Shaping a nanobody against an MmcQ/YjbR family protein

A phenylalanine sits on a loop of this target, a bacterial DNA-binding protein of the MmcQ/YjbR family, with a proline on one side and acidic residues on the other. Nearby lie a histidine-rich loop and strands bearing both greasy side chains and lysines. The starting binder was a 118-residue nanobody modelled against this site. Every structure and outcome here is a computed prediction, and none was checked at the bench.

Target: MDQEDVRRHCLRKRGKITEEFPFDEEVLVYKVHGKIFLLTNVDELPLSMNLKCDPERAVELRERYAAVRPGYHMHKKHWNTVTADGTVPDDVLYGLIDHSYDEVVKGLPAAVRKGLESGRTPQSRNSHETPKRTLRS

Starting nanobody: QVQLVETGGGLVQAGGSLRLSCATSGFISDVFAMGWYRQAPGKERELVASIYYDGVTKYADSVKGRFTISRDNAKNTISLEMNSLKPDDTAVYYCNIFDLDAKDNNNWGQGTQVTVSS

Co-folded model of the target and the binder:
Amino acid sequence: MDQEDVRRHCLRKRGKITEEFPFDEEVLVYKVHGKIFLLTNVDELPLSMNLKCDPERAVELRERYAAVRPGYHMHKKHWNTVTADGTVPDDVLYGLIDHSYDEVVKGLPAAVRKGLESGRTPQSRNSHETPKRTLRS
Amino acid sequence: QVQLVETGGGLVQAGGSLRLSCATSGFISDVFAMGWYRQAPGKERELVASIYYDGVTKYADSVKGRFTISRDNAKNTISLEMNSLKPDDTAVYYCNIFDLDAKDNNNWGQGTQVTVSS
């Protein structure tokens, strides 16, 4: 898993997804409706991600995977640093990104959250309005 | 929303020192980093010093060894101690906070002017 894999996976998420450097030129963030769900330092190798996590699950993940550590620079109760060093399968890493997204979505205003969860079939691609440019990978 | 108030600027001779202060107020949720920026006339705003939640600091090359950022959680302030000031340090200085739960971090104050005479 590399930075382009992460970018592609993040940009496929539902909602208003943005990719930004909001503080400096090194820390790239992915947001859903303005809320950060993934941070990565683009200059660090191996690839490392800060991901939001349910506190109890965060402890379990850190015990199971050496590549999962308390969030670097962060409030450690809710954030893990996850390193793509080959010791964690890629499908597990994608699942951790999905979990972070889901945890952040829980904190969105109820109207926004319900719009994301209820999604129309076949909706955001086939709506009656011509799609404006949306974040897609 | 967060409000930021910068103080401590002024006129100083080259080689002199100043200490800037940033008072923070309002709603702050999950701070990742705080920083000092500066903007000289006709230039873009640049990050000169940052301090992360865990206390790690970073500095622009142009100020390394001369500037020190610090945080006082008891007073809800961050500070920039500036030593060995040069005319090229002349700028308006701004603080900012990178809060992980904020929709954006565009909460700039008025800044504080630092003028270094030769």
């Amino acid at each position: 898993m590399d930075q382009e894999d992460v970018r592609r996976h993040c940009l496929r998420k539902r909602g208003k997804i943005t990719e930004e450097f909001p503080f400096d030129e090194e820390v790239l963030v992915y947001k859903v409706h303005g809320k950060i769900f993934l941070l990565t330092n683009v200059d660090e190798l191996p690839l490392s991600m800060n991901l939001k996590c349910d506190p109890e699950r965060a402890v379990e993940l850190r015990e199971r995977y050496a590549a999962v550590r308390p969030g670097y620079h962060m409030h450690k109760k809710h954030w893990n640093t996850v390193t793509a060093d080959g010791t964690v399968p890629d499908d597990v890493l994608y699942g951790l990104i999905d979990h972070s997204y889901d945890e952040v979505v829980k904190g969105l205003p109820a109207a926004v959250r319900k719009g994301l969860e209820s999604g129309r079939t076949p909706q955001s691609r086939n709506s009656h309005e011509t799609p404006k440019r949306t974040l897609r990978s | 929303q967060v409000q930021l108030v910068e103080t401590g600027g002024g006129l100083v001779q080259a080689g002199g020192s100043l200490r800037l202060s940033c008072a923070t107020s309002g709603f702050i949720s999950d701070v990742f980093a705080m920083g000092w920026y500066r903007q000289a006339p006709g230039k873009e705003r640049e990050l000169v010093a940052s301090i992360y939640y865990d206390g790690v600091t970073k500095y622009a090359d142009s100020v390394k060894g001369r500037f020190t950022i610090s945080r006082d959680n008891a007073k809800n302030t961050i500070s920039l101690e500036m030593n060995s000031l040069k005319p090229d340090d002349t700028a308006v200085y701004y603080c900012n906070i990178f809060d992980l739960d904020a929709k954006d971090n565009n909460n700039w104050g008025q800044g504080t002017q630092v003028t270094v005479s030769s």

Positions are counted straight along each chain, without an antibody numbering scheme. A script chose the mutations, all in the binder, and each candidate was built from the running best and compared with it.

1. The first candidate combined F32N, K58V and D101G. In CDR1, F32 had rested against the target's V27, L39, H73 and M74. K58 in CDR2 had paired with target E26, and the backbone of D101 in CDR3 had hydrogen-bonded to target K35. The predicted grip loosened sharply, and the binder could not be placed reliably. Losing an aromatic ring and a salt bridge together may have been too much.

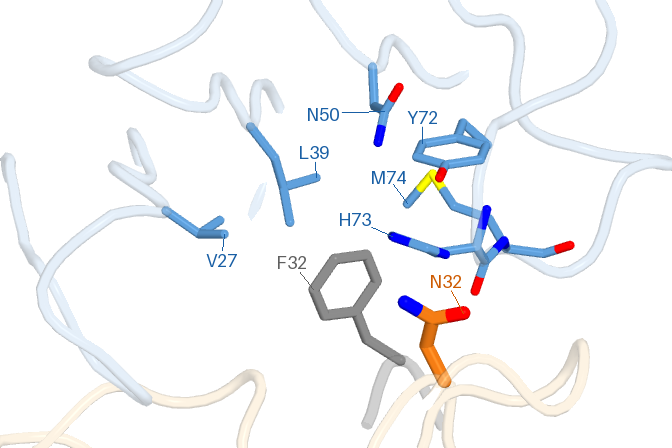
F32N laid onto the earlier pose near target V27, L39, H73 and M74, with the old side chain gray, the new one orange and target residues blue. Each close-up shows one of several predicted models, with close polar atoms joined by dashes; only those that persist from model to model count as bonds in the text.

2. Next came G35K, L100V and N105S. L100 had nestled among the target's L39, M74 and W79, while binder G35 and N105 only grazed target F23 and P22, respectively. Modelled engagement fell far below the running best, with no trustworthy pose. Valine may have been too short, or lysine too bulky for a glycine's place.

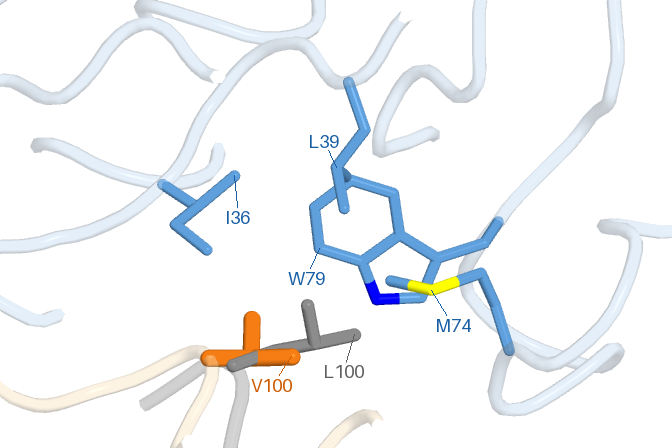
L100V beside target I36, L39, M74 and W79.

3. F32L was paired with D101G, replacing the ring beside target V27, L39, H73 and M74 and the residue whose backbone met target K35. This was probably a much worse binder, by prediction. No dependable pose emerged. Leucine lacks a ring's broad face, and glycine may have made CDR3 too floppy.

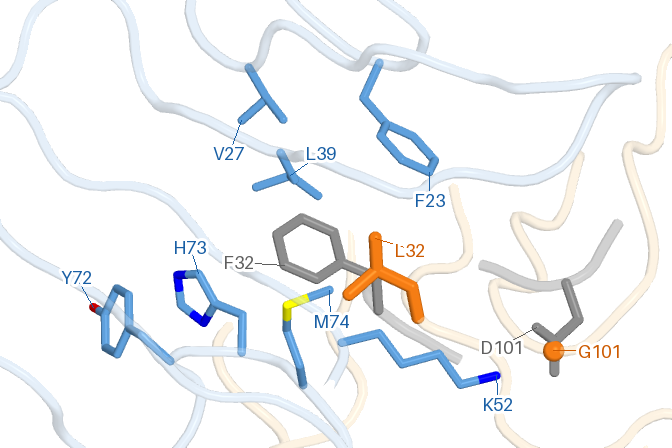
F32L and D101G, with target F23, V27, L39, K52, H73 and M74.

4. This candidate carried A33S, Y53W and F98V. A33 had touched target F23, Y53 had lain along target H73, M74 and H75, and F98 had covered target P22, F23, V29, I36 and L39. The prediction was a regression from the running best. Its placement was uncertain, though shrinking F98 plausibly left a hydrophobic gap.

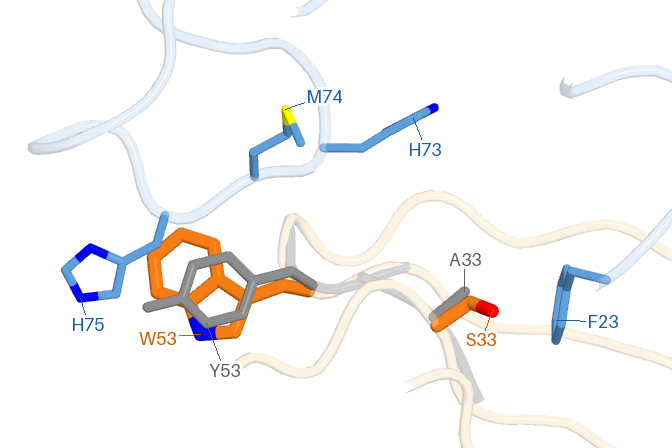
Y53W and A33S laid onto the earlier pose, near target F23, H73, M74 and H75.

5. F32L returned with Y53R, changing two aromatics that both met the target's H73 and M74. The modelled hold weakened. L32 reached only H73, while R53 touched M74 and hydrogen-bonded to its backbone. Binder D54 also let go of H73. The new bond apparently could not repay the lost contacts.

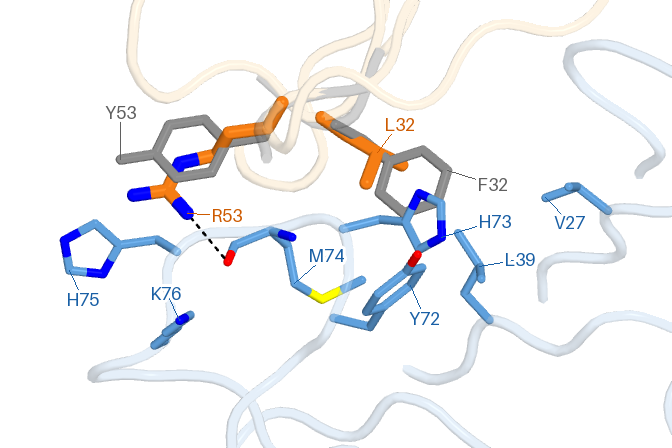
F32L and Y53R, with target V27, L39, H73, M74 and H75.

6. Y52D and L100R put charges where Y52 had leaned on target H73 and L100 on target L39, M74 and W79. Computed engagement was reduced. The binder adopted a different pose, in which neither new residue kept a lasting contact. Charged groups probably suited these surfaces poorly, since burying them means shedding water.

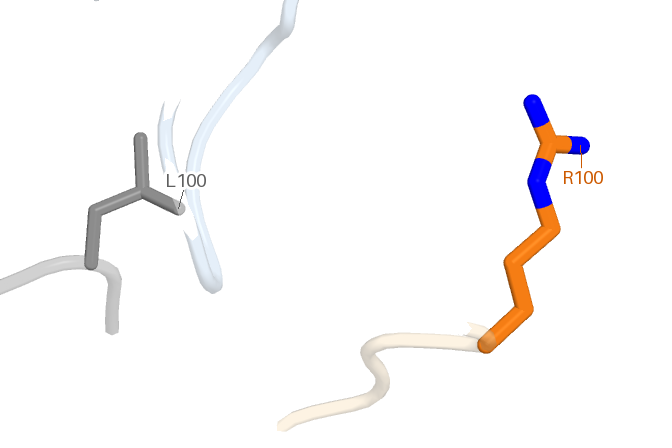
L100R, with the old binder laid onto the new pose and no target residue near enough to draw.

7. G35E and D101H altered the glycine skimming target F23 and the aspartate whose backbone bonded to target K35. The model pointed to a much poorer binder, and gave no reliable pose. Both charged replacements for binder G35 had now appeared in such candidates, hinting at limited room, although neither was tested alone.

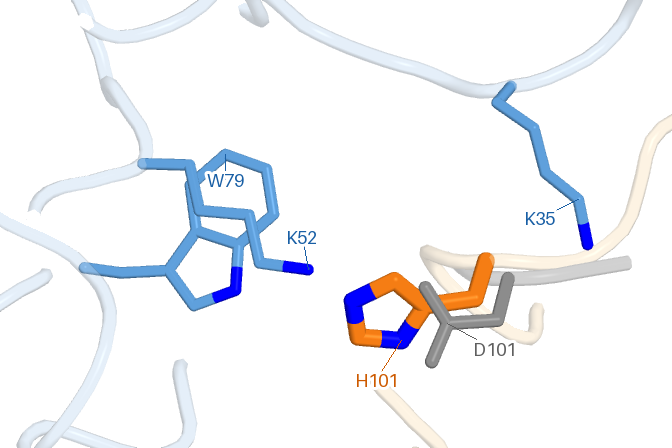
D101H laid onto the earlier pose, near target K35, K52 and W79.

8. F32L was tried with A102D and K103P. Besides the ring over target L39 and its neighbours, this changed A102, which brushed target G34 and K35, and K103, whose backbone bonded to target K31. Predicted binding slipped below the running best. L32 touched only target M74, D102 found no steady partner, and P103 met target I36. Leucine again seemed a poor stand-in for the ring.

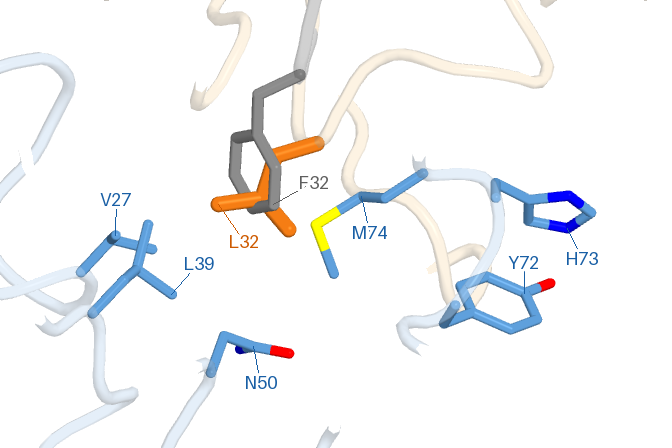
F32L beside target V27, L39, H73 and M74.

9. F32Y and K103I changed that same ring, which spanned target V27, L39, H73 and M74, and the lysine with the backbone bond to target K31. The predicted grip tightened, and this became the running best. Y32 rested on target L39 and M74, I103 lay against target K35, and binder L100 gained target I36. Tyrosine preserved an aromatic face, and isoleucine may have suited the lysine's hydrocarbon stem, but the credit belongs to the pair.

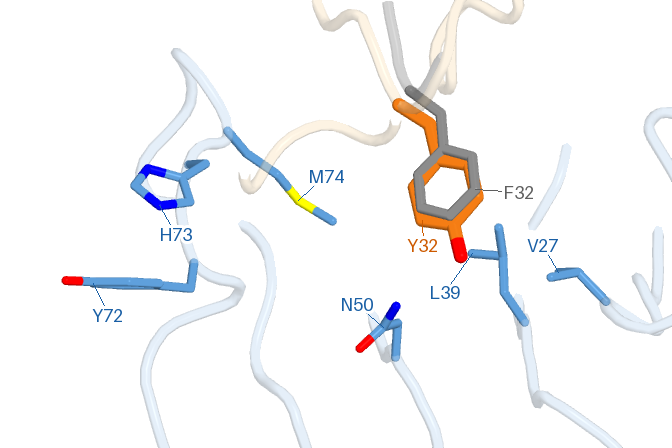
F32Y beside target V27, L39, H73 and M74.

10. Y52R and Y53P came next. In the running best, Y52 touched target F23 and hydrogen-bonded to target D24, while Y53 lay on target H73 and M74. Modelled engagement declined. The pose shifted, with R52 pairing with target E44 and P53 meeting target Y72 and H73. Binder D30 lost a hydrogen bond to target W79, and L100 left I36, so the new salt bridge may have come at the expense of the wider fit.

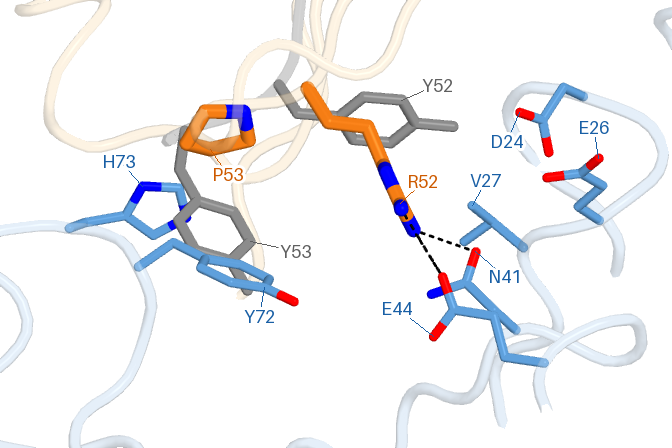
Y53P and Y52R, with target D24, E26, E44, Y72 and H73.

11. This candidate combined S50R, Y53T and D101E. S50 had touched target F23, Y53 had met target H73 and M74, and D101 now formed a salt bridge with target K52. The computed verdict was a weaker binder. Yet R50 kept F23 and paired with target D24, T53 touched M74 and H75, and E101 kept K52 while bonding to target K35 and W79. Although some contacts were lost elsewhere, these changes do not readily explain the decline.

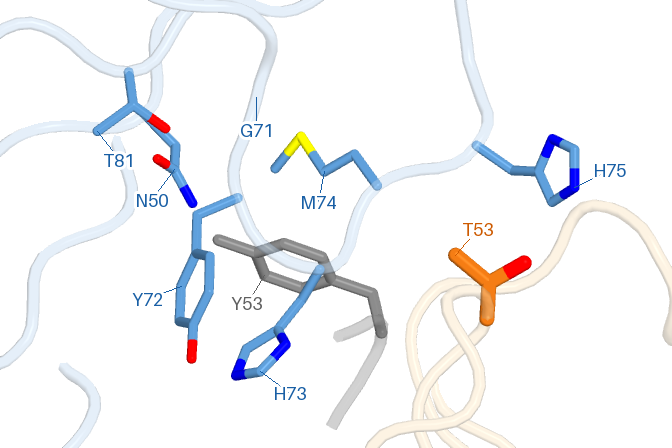
Y53T beside target Y72, H73, M74 and H75.

12. D101Q and I103T replaced the partner of target K52 and the isoleucine against target K35. The prediction was a step down from the running best. T103 still touched K35 and Q101 bonded to it through the backbone, but the salt bridge was gone. That loss probably mattered, though charge alone had not been enough in the candidate with E101.

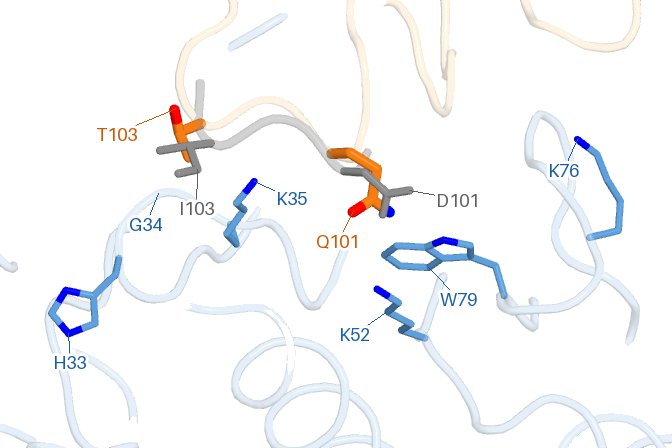
I103T and D101Q, with target G34, K35, K52 and W79.

13. D54F, F98T and L100I arrived together. D54 had touched target H73, F98 had covered target P22, F23, V29 and I36, and L100 had sat among target I36, L39, M74 and W79. The modelled hold slackened greatly, leaving no credible pose. Reshaping both hydrophobic CDR3 residues at once was a plausible cause.

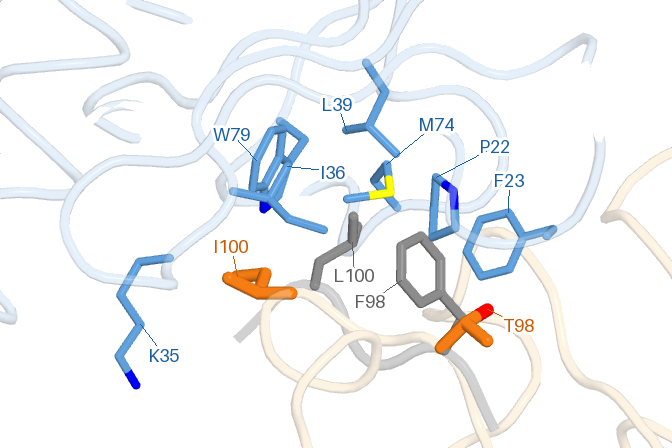
L100I and F98T, with target P22, F23, I36, L39, M74 and W79.

14. Y32A, Y52R and D54H changed the residues meeting target L39 and M74, target F23 and D24, and target H73, respectively. Predicted engagement dropped steeply, and the binder's position could not be trusted. Alanine probably left bare the surface that the ring had covered, though the CDR2 mutations may have contributed.

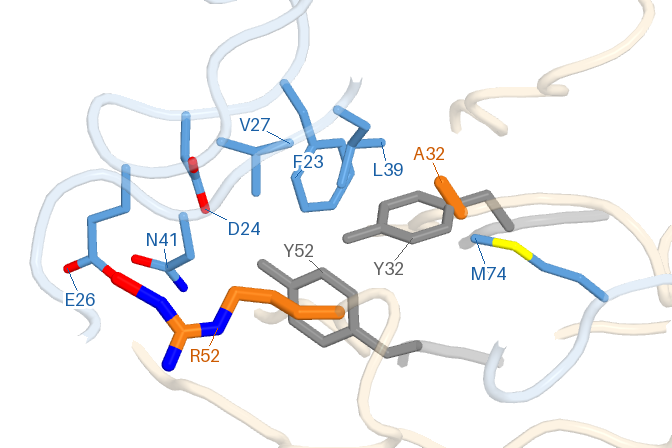
Y52R and Y32A, with target F23, D24, E26, L39 and M74.

15. Next were M34K, S50F and N106E. S50 had touched target F23, M34 had only grazed it, and N106 had no regular partner. The model indicated a better binder, which became the running best. In a shifted pose, F50 and Y32 both met F23, and K58 added a salt bridge to target D24. Binder K34 and E106 made no lasting target contact. A ring against F23 is an appealing explanation, but indirect effects of the other mutations cannot be excluded.

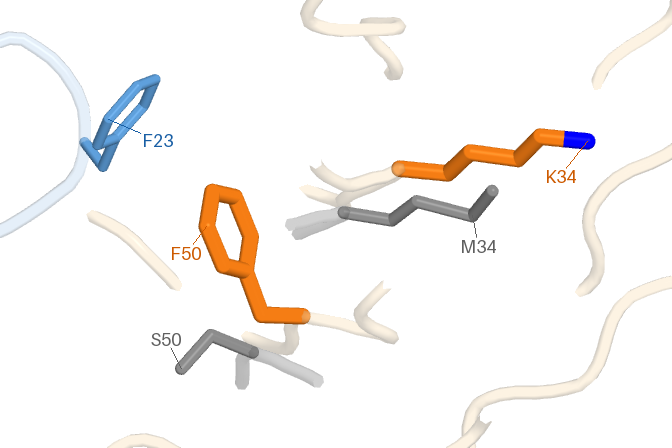
S50F and M34K, with target F23.

16. This candidate carried K58N, L100V and A102Y. K58 had bridged target D24 and E26, L100 had touched target I36, L39, M74 and W79, and A102 had skimmed target G34 and K35. The prediction was a large regression. N58 found no steady partner, V100 no longer reached L39, and Y102 remained peripheral. Lost charge pairing and a shorter hydrophobic side chain probably both hurt.

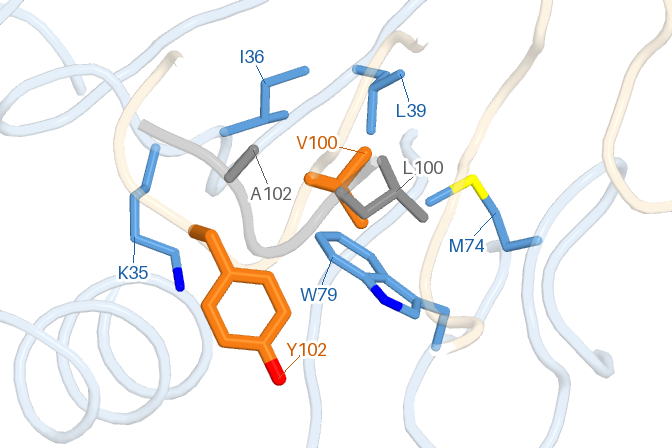
L100V and A102Y, with target K35, I36, L39, M74 and W79.

17. D54S was paired with D104Y. D54 had touched and hydrogen-bonded to target H73. D104 had formed a salt bridge with target K31 and a backbone bond with target G34, despite lying near the like-charged target E20. The predicted grip loosened greatly. S54 preserved the H73 contacts, whereas Y104 merely rested on G34. That points to D104Y as the likelier cause, even though it removed the repulsion.

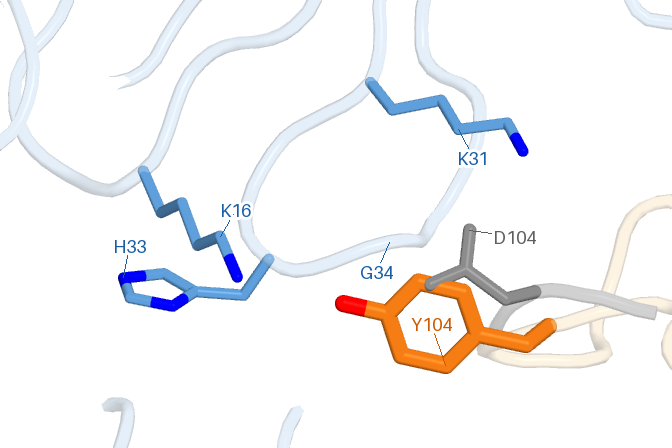
D104Y beside target K16, K31, H33 and G34.

The overall best was candidate 15, carrying F32Y, M34K, S50F, K103I and N106E. It was predicted to bind far better than the starting nanobody, with a confidently modelled interface.

Final nanobody: QVQLVETGGGLVQAGGSLRLSCATSGFISDVYAKGWYRQAPGKERELVAFIYYDGVTKYADSVKGRFTISRDNAKNTISLEMNSLKPDDTAVYYCNIFDLDAIDNENWGQGTQVTVSS

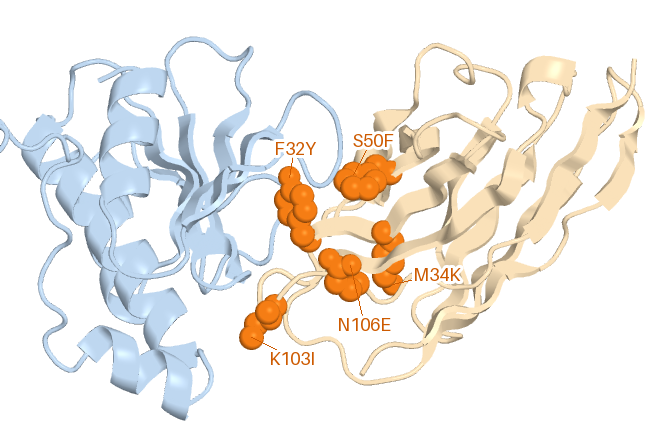
The final complex, with the target pale blue, the binder pale orange and the side chains that differ from the start as orange spheres.

For this target, the predictions favor aromatic cover for F23, supplied by binder Y32, F50 and F98, with Y37 hydrogen-bonding to its backbone. They favor leucine at binder position 100, among target I36, L39, M74 and W79, and tyrosines at 52 and 53 along the target's H73 to H75 loop, where binder D54 adds a hydrogen bond. Isoleucine at 103 ended up against target G34 and P109.

Around that core, the models favor matched charges: binder K58 for target D24 and E26, D101 for target K52, and D104 for target K31. They discourage non-aromatic residues at 32, smaller ones at 98, charges at binder position 35 and replacing L100, and extra salt bridges did not guarantee a predicted gain. Because the mutations always came in groups, each preference remains an inference about its position.